# Side chain substitutions in a minibinder for a DNA ligase D phosphoesterase domain

The target is a bacterial DNA ligase D 3'-phosphoesterase domain-containing protein.

Target sequence: MLKPATKNVRRFVVHEHRATHLHYDFRLEMGGVLRSWAVPRGPSMNPADKRLAMMVADHPVDYIDFEGIIPEGRYGAGPVVVWDEGTYETIESTSPEVQLEEGKFAFILKGRKLKGAFTLARFARGETGQEWLLMKKRDQFTDPAWTLRSELTPTRLRALTVKIPPRETS

Starting binder sequence: NLKKIFKSFYKRLKDAIKRLKKLLKRMKKQASKKASDKEKMENYMDKIEIMADFLLLPQDIPSAIKDLKESNQ

All structures and effects on binding described here are computational predictions, not measurements.

## Trial 1

Is a binder with I to G at position 48 and L to G at position 55 an improvement or a regression over the starting design?

Prediction: A large regression. In the binder's second helix, I48 rests against target L52 and F123, and L55 against target F123 and R125. The variant cannot be placed reliably, plausibly because glycine removes this packing and destabilizes helices. The starting design remains the incumbent, the best design so far.

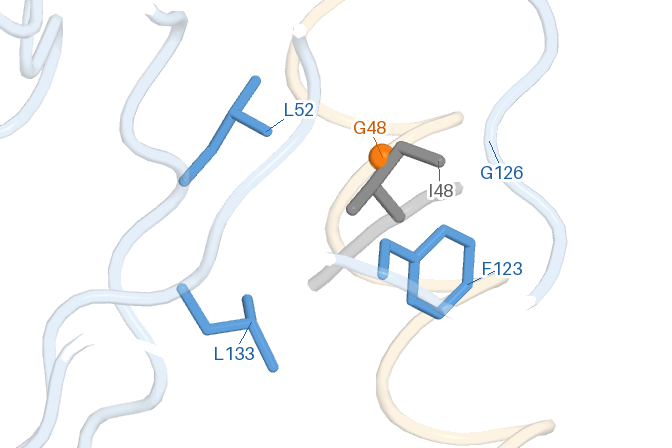
I to G at position 48 near target L52, F123 and L133, with the old side chain gray, the new residue orange and target residues blue. In every panel, a dashed line is a polar contact in that particular model; only those that persist from model to model count as bonds in the text.

## Trial 2

Do M to T at position 45 and M to Q at position 51 loosen the binder's hold?

Prediction: Yes, greatly, so the incumbent stays. Binder M45 contacts target P40 and L52, while binder M51 lies against target F123 and R125. Both replacements are more polar, which may suit these largely nonpolar contacts poorly, but the variant has no dependable pose to show either one's effect.

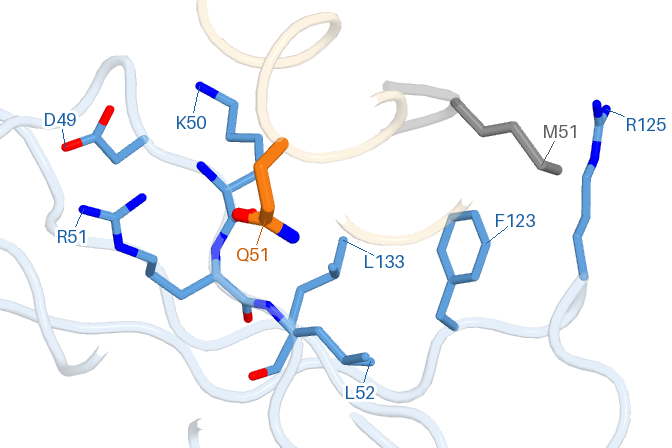
M to Q at position 51, overlaid on the earlier pose near target F123 and R125.

## Trial 3

With R to L at position 12 and A to I at position 52, is binding stronger or weaker?

Prediction: Much weaker, and neither substitution is kept. R12, in the binder's first helix, touches target A48 near the like charge of target K50. Binder A52 fits against target K50 and L133. A branched isoleucine might crowd that spot, though the variant's placement is too uncertain to tell.

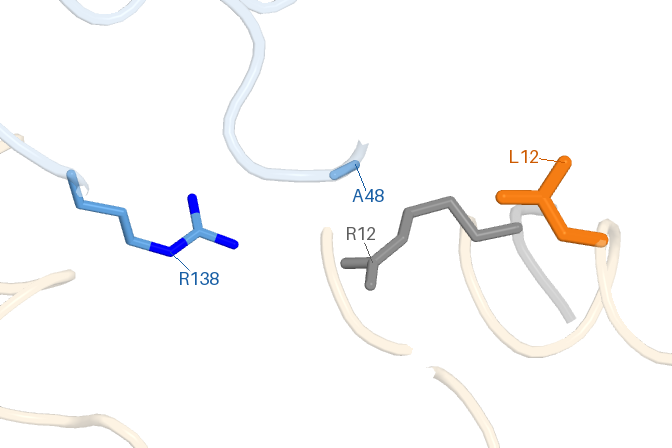
R to L at position 12, overlaid on the earlier pose near target A48 and R138.

## Trial 4

Is R to I at position 12 with D to W at position 46 an improvement or a regression?

Prediction: A large regression, leaving the incumbent in place. Binder D46 forms a salt bridge with target R41 that bulky, neutral tryptophan cannot reproduce. The arginine touching target A48 is also replaced again. No credible bound arrangement emerges, and either change could be responsible.

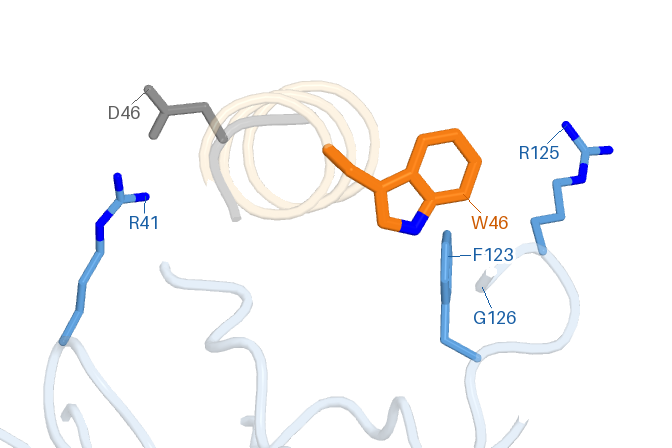
D to W at position 46, overlaid on the earlier pose with target R41, F123 and R125.

## Trial 5

Do K to R at position 38 and E to H at position 49 reduce the binder's grip?

Prediction: Yes, sharply, and both are dropped. Binder K38 only grazes target H21. Binder E49 does much more, pairing with target R41, lying along K50 and R51, and hydrogen bonding to the L52 backbone. Losing its carboxylate is the likelier cause, although the variant yields no trustworthy pose.

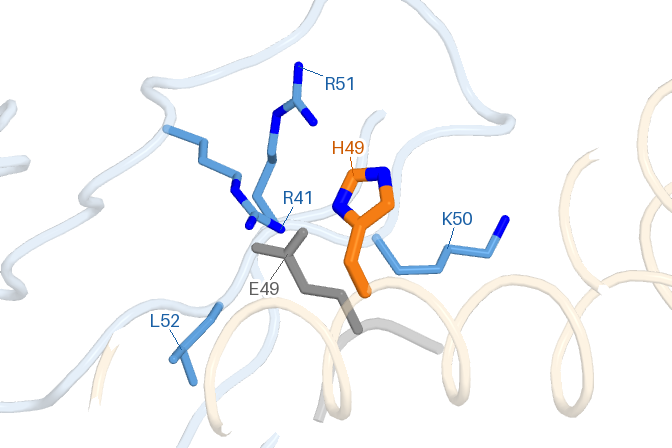
E to H at position 49, overlaid on the earlier pose near target R41, K50, R51 and L52.

## Trial 6

Which describes binding after E to D at position 39 and M to T at position 45: stronger or weaker?

Prediction: Much stronger, and this variant becomes the incumbent. Binder position 39 has no lasting target contact with either acid. Binder T45 keeps methionine's contacts with target P40 and L52 and adds R41, suggesting that a compact side chain fits well here. Neither substitution is isolated, but the result casts suspicion on the glutamine that accompanies T45 in trial 2.

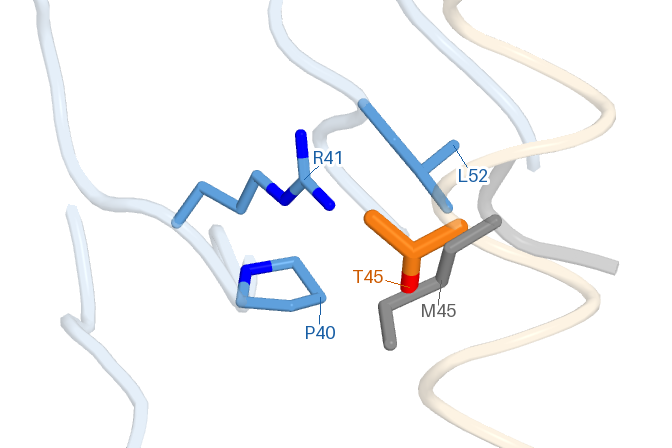
M to T at position 45 beside target P40, R41 and L52.

## Trial 7

Is K to H at position 47 with I to V at position 48 an improvement or a regression over the incumbent?

Prediction: A regression, so neither is retained. Binder K47 makes a salt bridge with target E127, whereas the shorter, mostly neutral histidine finds no steady partner. Binder V48 still reaches target L52 and F123, though valine offers less nonpolar surface. Both losses may contribute.

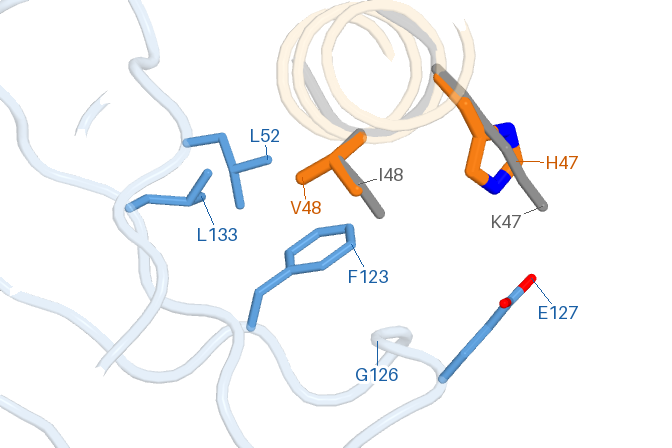
K to H at position 47 and I to V at position 48 near target L52, F123 and E127.

## Trial 8

Do L to F at position 56 and P to K at position 62 weaken the hold on the target?

Prediction: No, the hold becomes firmer, and both enter the incumbent. Binder L56 touches only target K50, while phenylalanine also reaches L133 and M135, nonpolar strand residues suited to an aromatic ring. Binder position 62 has no steady contact before or after, but removing proline may regularize the helix. A salt bridge also appears between binder D67 and target R138. Either substitution could contribute.

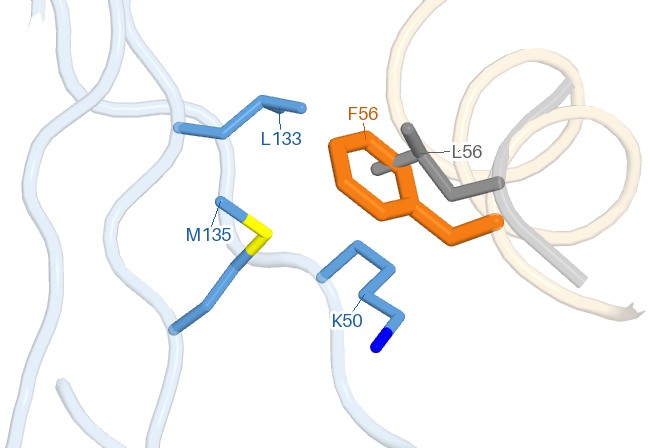
L to F at position 56 beside target K50, L133 and M135.

## Trial 9

Is binding stronger or weaker with Y to F at position 44 and A to L at position 64?

Prediction: Much weaker, and the incumbent stands. Binder Y44 hydrogen bonds to target E131 and the backbone of E127. Phenylalanine touches both and adds target L52 and M54, but makes neither bond. Binder position 64 only brushes target R138 either way, so the missing hydroxyl is the more plausible explanation.

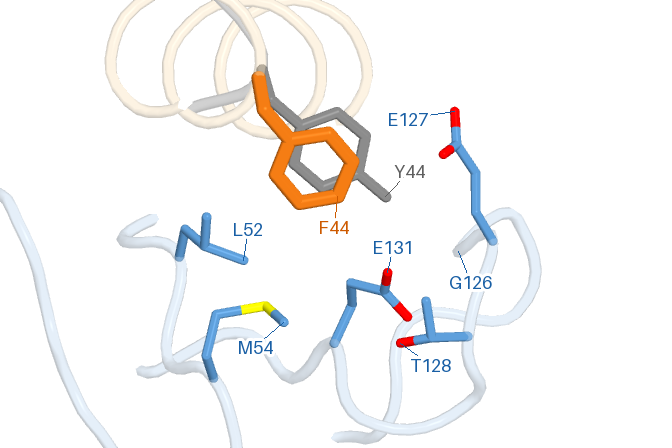
Y to F at position 44 among target L52, M54, E127 and E131.

## Trial 10

Does E to A at position 49 with F to Y at position 56 bring an improvement or a regression?

Prediction: A large regression, and both are discarded. Binder A49 loses the salt bridge to target R41 and the hydrogen bond to the L52 backbone, scarcely reaching K50. Binder Y56 retains target K50 and M135 but loses L133. The binder shifts, and its D67 separates from target R138, consistent with the loss of an anchor.

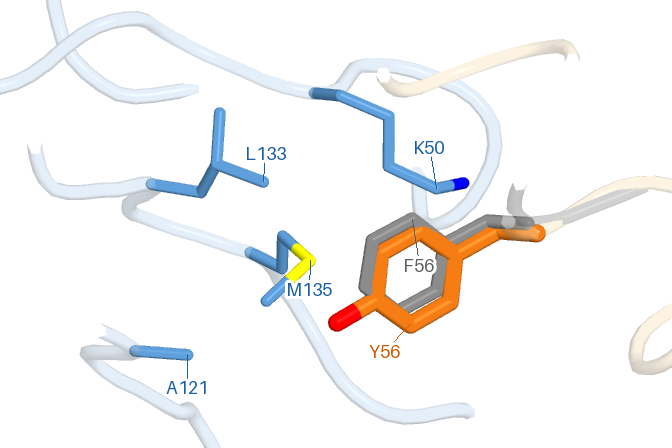
F to Y at position 56 with target K50, L133 and M135.

## Trial 11

Do R to Q at position 12 and R to K at position 19 loosen the binder's hold?

Prediction: Yes, the hold is reduced, so the incumbent stays. Binder R12 and R19 sit near the positive charges of target K50 and R41, respectively. Neither replacement keeps a steady contact, so the packing against target A48 disappears. The bridge from binder D67 to target R138 also goes. These losses may outweigh any relief from repulsion.

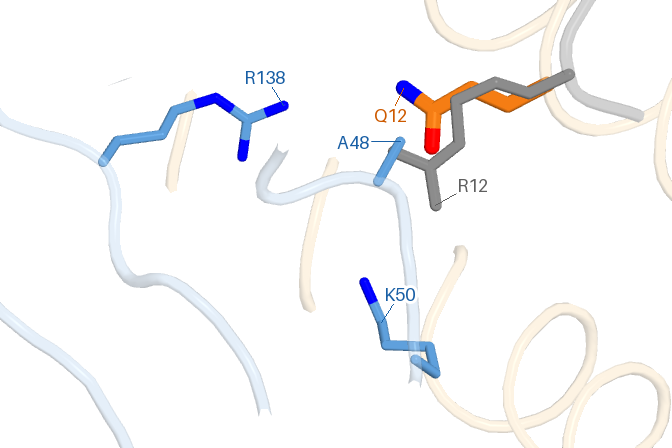
R to Q at position 12 with target A48, K50 and R138.

## Trial 12

With K to R at position 33 and K to D at position 38, is binding stronger or weaker?

Prediction: Neither; it is about equal, and the incumbent is kept. Binder position 33, in a loop, has no regular partner in either form. Binder D38 exchanges lysine's packing against target H21 for a hydrogen bond, and binder S63 gains a backbone hydrogen bond to target R138. Such bonds may gain little because they compete with water.

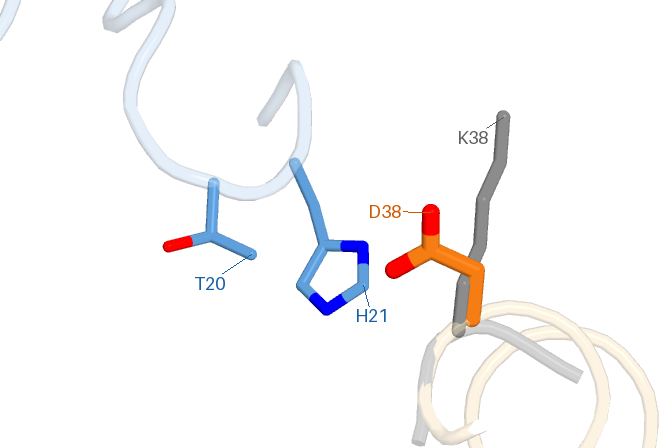
K to D at position 38 beside target T20 and H21.

## Trial 13

Is Y to L at position 44 with I to V at position 48 an improvement or a regression?

Prediction: A large regression, and neither carries forward. Leucine cannot supply tyrosine's hydrogen bonds to target E127 and E131, and valine offers less bulk to target L52 and F123. This reading rests on the incumbent's contacts, since the variant has no reliable placement.

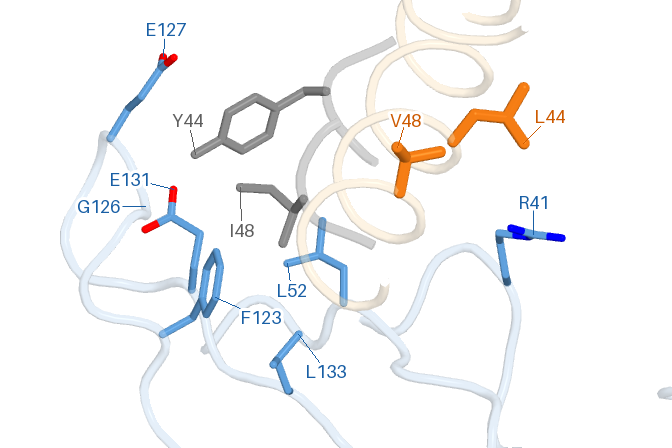
Y to L at position 44 and I to V at position 48, overlaid on the earlier pose near target L52, F123, E127 and E131.

## Trial 14

Do R to H at position 12 and S to A at position 63 reduce the binder's grip?

Prediction: Yes, so the incumbent remains. Binder H12 only skims target A48, where the longer arginine makes fuller contact. Binder position 63 hardly touches target R138 with either residue. As in trial 11, arginine's reach may matter despite the nearby positive charge.

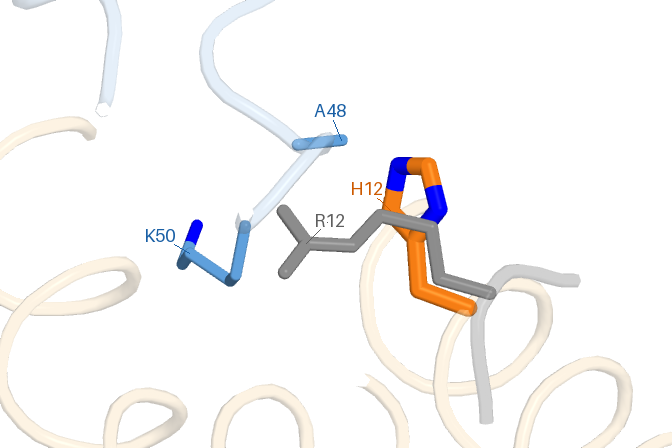
R to H at position 12 near target A48 and K50.

## Trial 15

Which describes binding after M to Q at position 41 and F to Y at position 56: stronger or weaker?

Prediction: Much weaker, and both are dropped. Binder M41 contacts target H21, and binder F56 covers target K50, L133 and M135, but neither polar replacement stays engaged. The binder moves, losing its Y44 hydrogen bond to the target E127 backbone, its M51 contact with target R125 and its D67 bridge to target R138. Together with trial 10, this hints that the nonpolar patch disfavors a hydroxyl, though tyrosine is never tried alone.

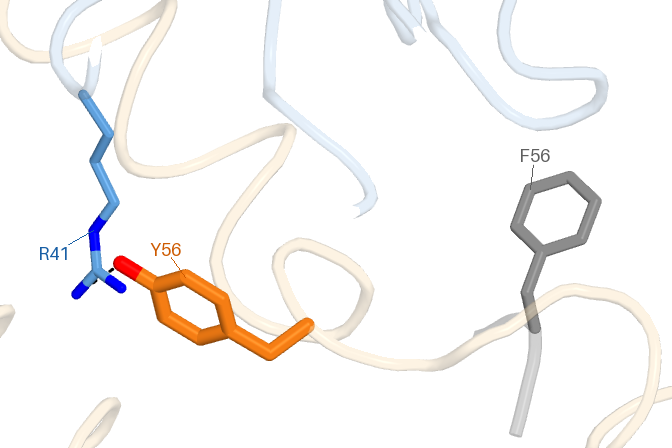
F to Y at position 56, with the old binder overlaid on the new pose and target R41 drawn.

## Trial 16

Is T to M at position 45 with E to W at position 49 an improvement or a regression?

Prediction: A large regression, leaving the incumbent unchanged. Binder T45 and E49 both engage target R41 and L52. Methionine reverses part of trial 6, and tryptophan puts a large, uncharged ring in place of R41's salt bridge partner. Crowding and lost charge pairing are plausible causes, but the variant's bound position is unresolved.

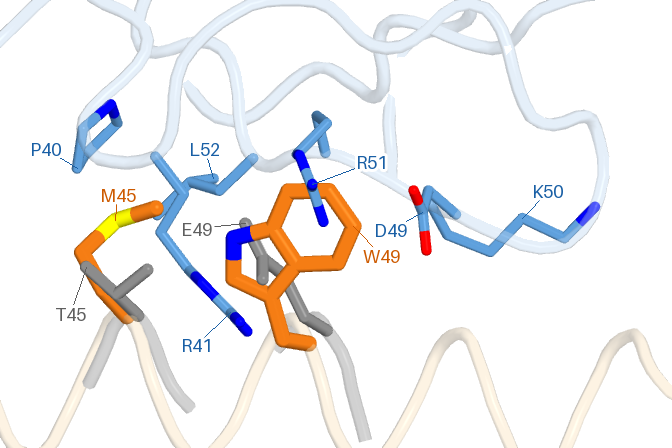
T to M at position 45 and E to W at position 49, overlaid on the earlier pose near target P40, R41 and L52.

## Trial 17

Do Y to W at position 44 and I to F at position 48 weaken the hold on the target?

Prediction: Yes, greatly, and neither is kept. Binder W44 touches target L52 and E131 without tyrosine's hydrogen bonds. Binder F48 keeps target L52 and F123 and adds E131 and L133. Meanwhile, binder K47 loses its bridge to target E127, and binder M51 loses target R125. The larger rings appear to gain contacts at their neighbors' expense.

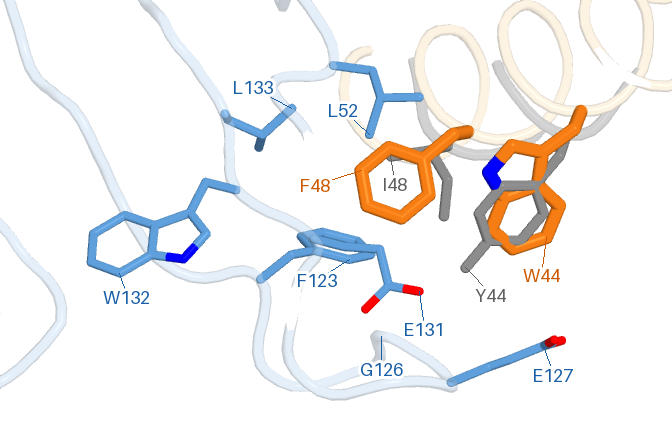
Y to W at position 44 and I to F at position 48 among target L52, F123, E127, E131 and L133.

## Trial 18

Is binding stronger or weaker with R to Y at position 19 and A to Q at position 64?

Prediction: Much weaker, so the incumbent stands. Binder R19 lies near the like charge of target R41, and binder A64 only grazes target R138. The variant cannot be positioned with confidence, and these sparse contacts do not explain the loss.

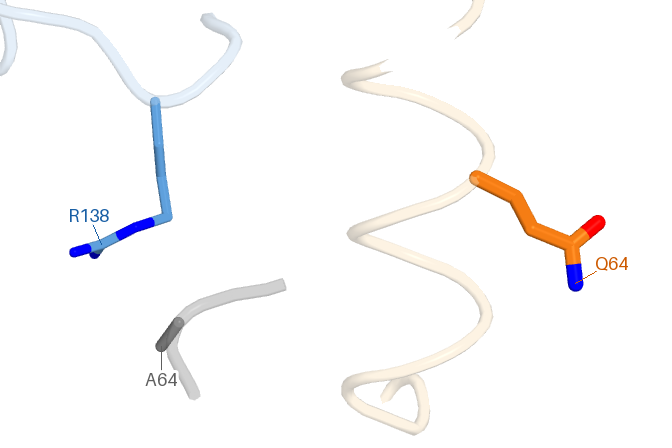
A to Q at position 64, overlaid on the earlier pose near target R138.

## The best design

The design from trial 8 is best overall, with much stronger predicted binding than the start. It carries E to D at position 39, M to T at position 45, L to F at position 56 and P to K at position 62.

Final binder sequence: NLKKIFKSFYKRLKDAIKRLKKLLKRMKKQASKKASDKDKMENYTDKIEIMADFLFLPQDIKSAIKDLKESNQ

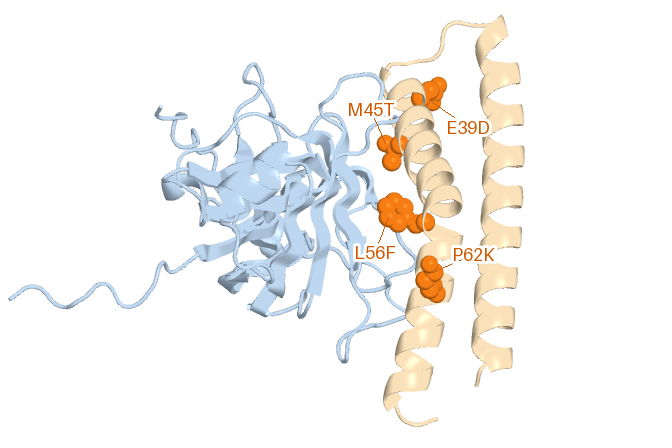
The final complex, with the target pale blue, the binder pale orange and side chains that differ from the start as orange spheres.

## What this target wants from a binder

Because substitutions come in pairs, preferences at single positions are inferences. The predictions favor a largely nonpolar face on the binder's second helix: medium-sized I48, M51 and L55 around target F123, small A52 beside target K50 and L133, and aromatic F56 reaching target L133 and M135. Compact T45 suits target P40, R41 and L52.

Around that face, they favor specific polar partners: an acid at binder position 49 for target R41 and the L52 backbone, tyrosine at 44 for target E127 and E131, and lysine at 47 for target E127. Binder D60 and D67 pair with target K50 and R138, respectively, while binder R12 reaches target A48 and binder K38 and M41 meet target H21.

The predictions disfavor variants that replace binder Y44, E49, R12 or R19, shrink or enlarge I48, add bulk at 52, or introduce polar groups at 51 or 56. Extra packing looks most useful when the existing hydrogen bonds and salt bridges survive.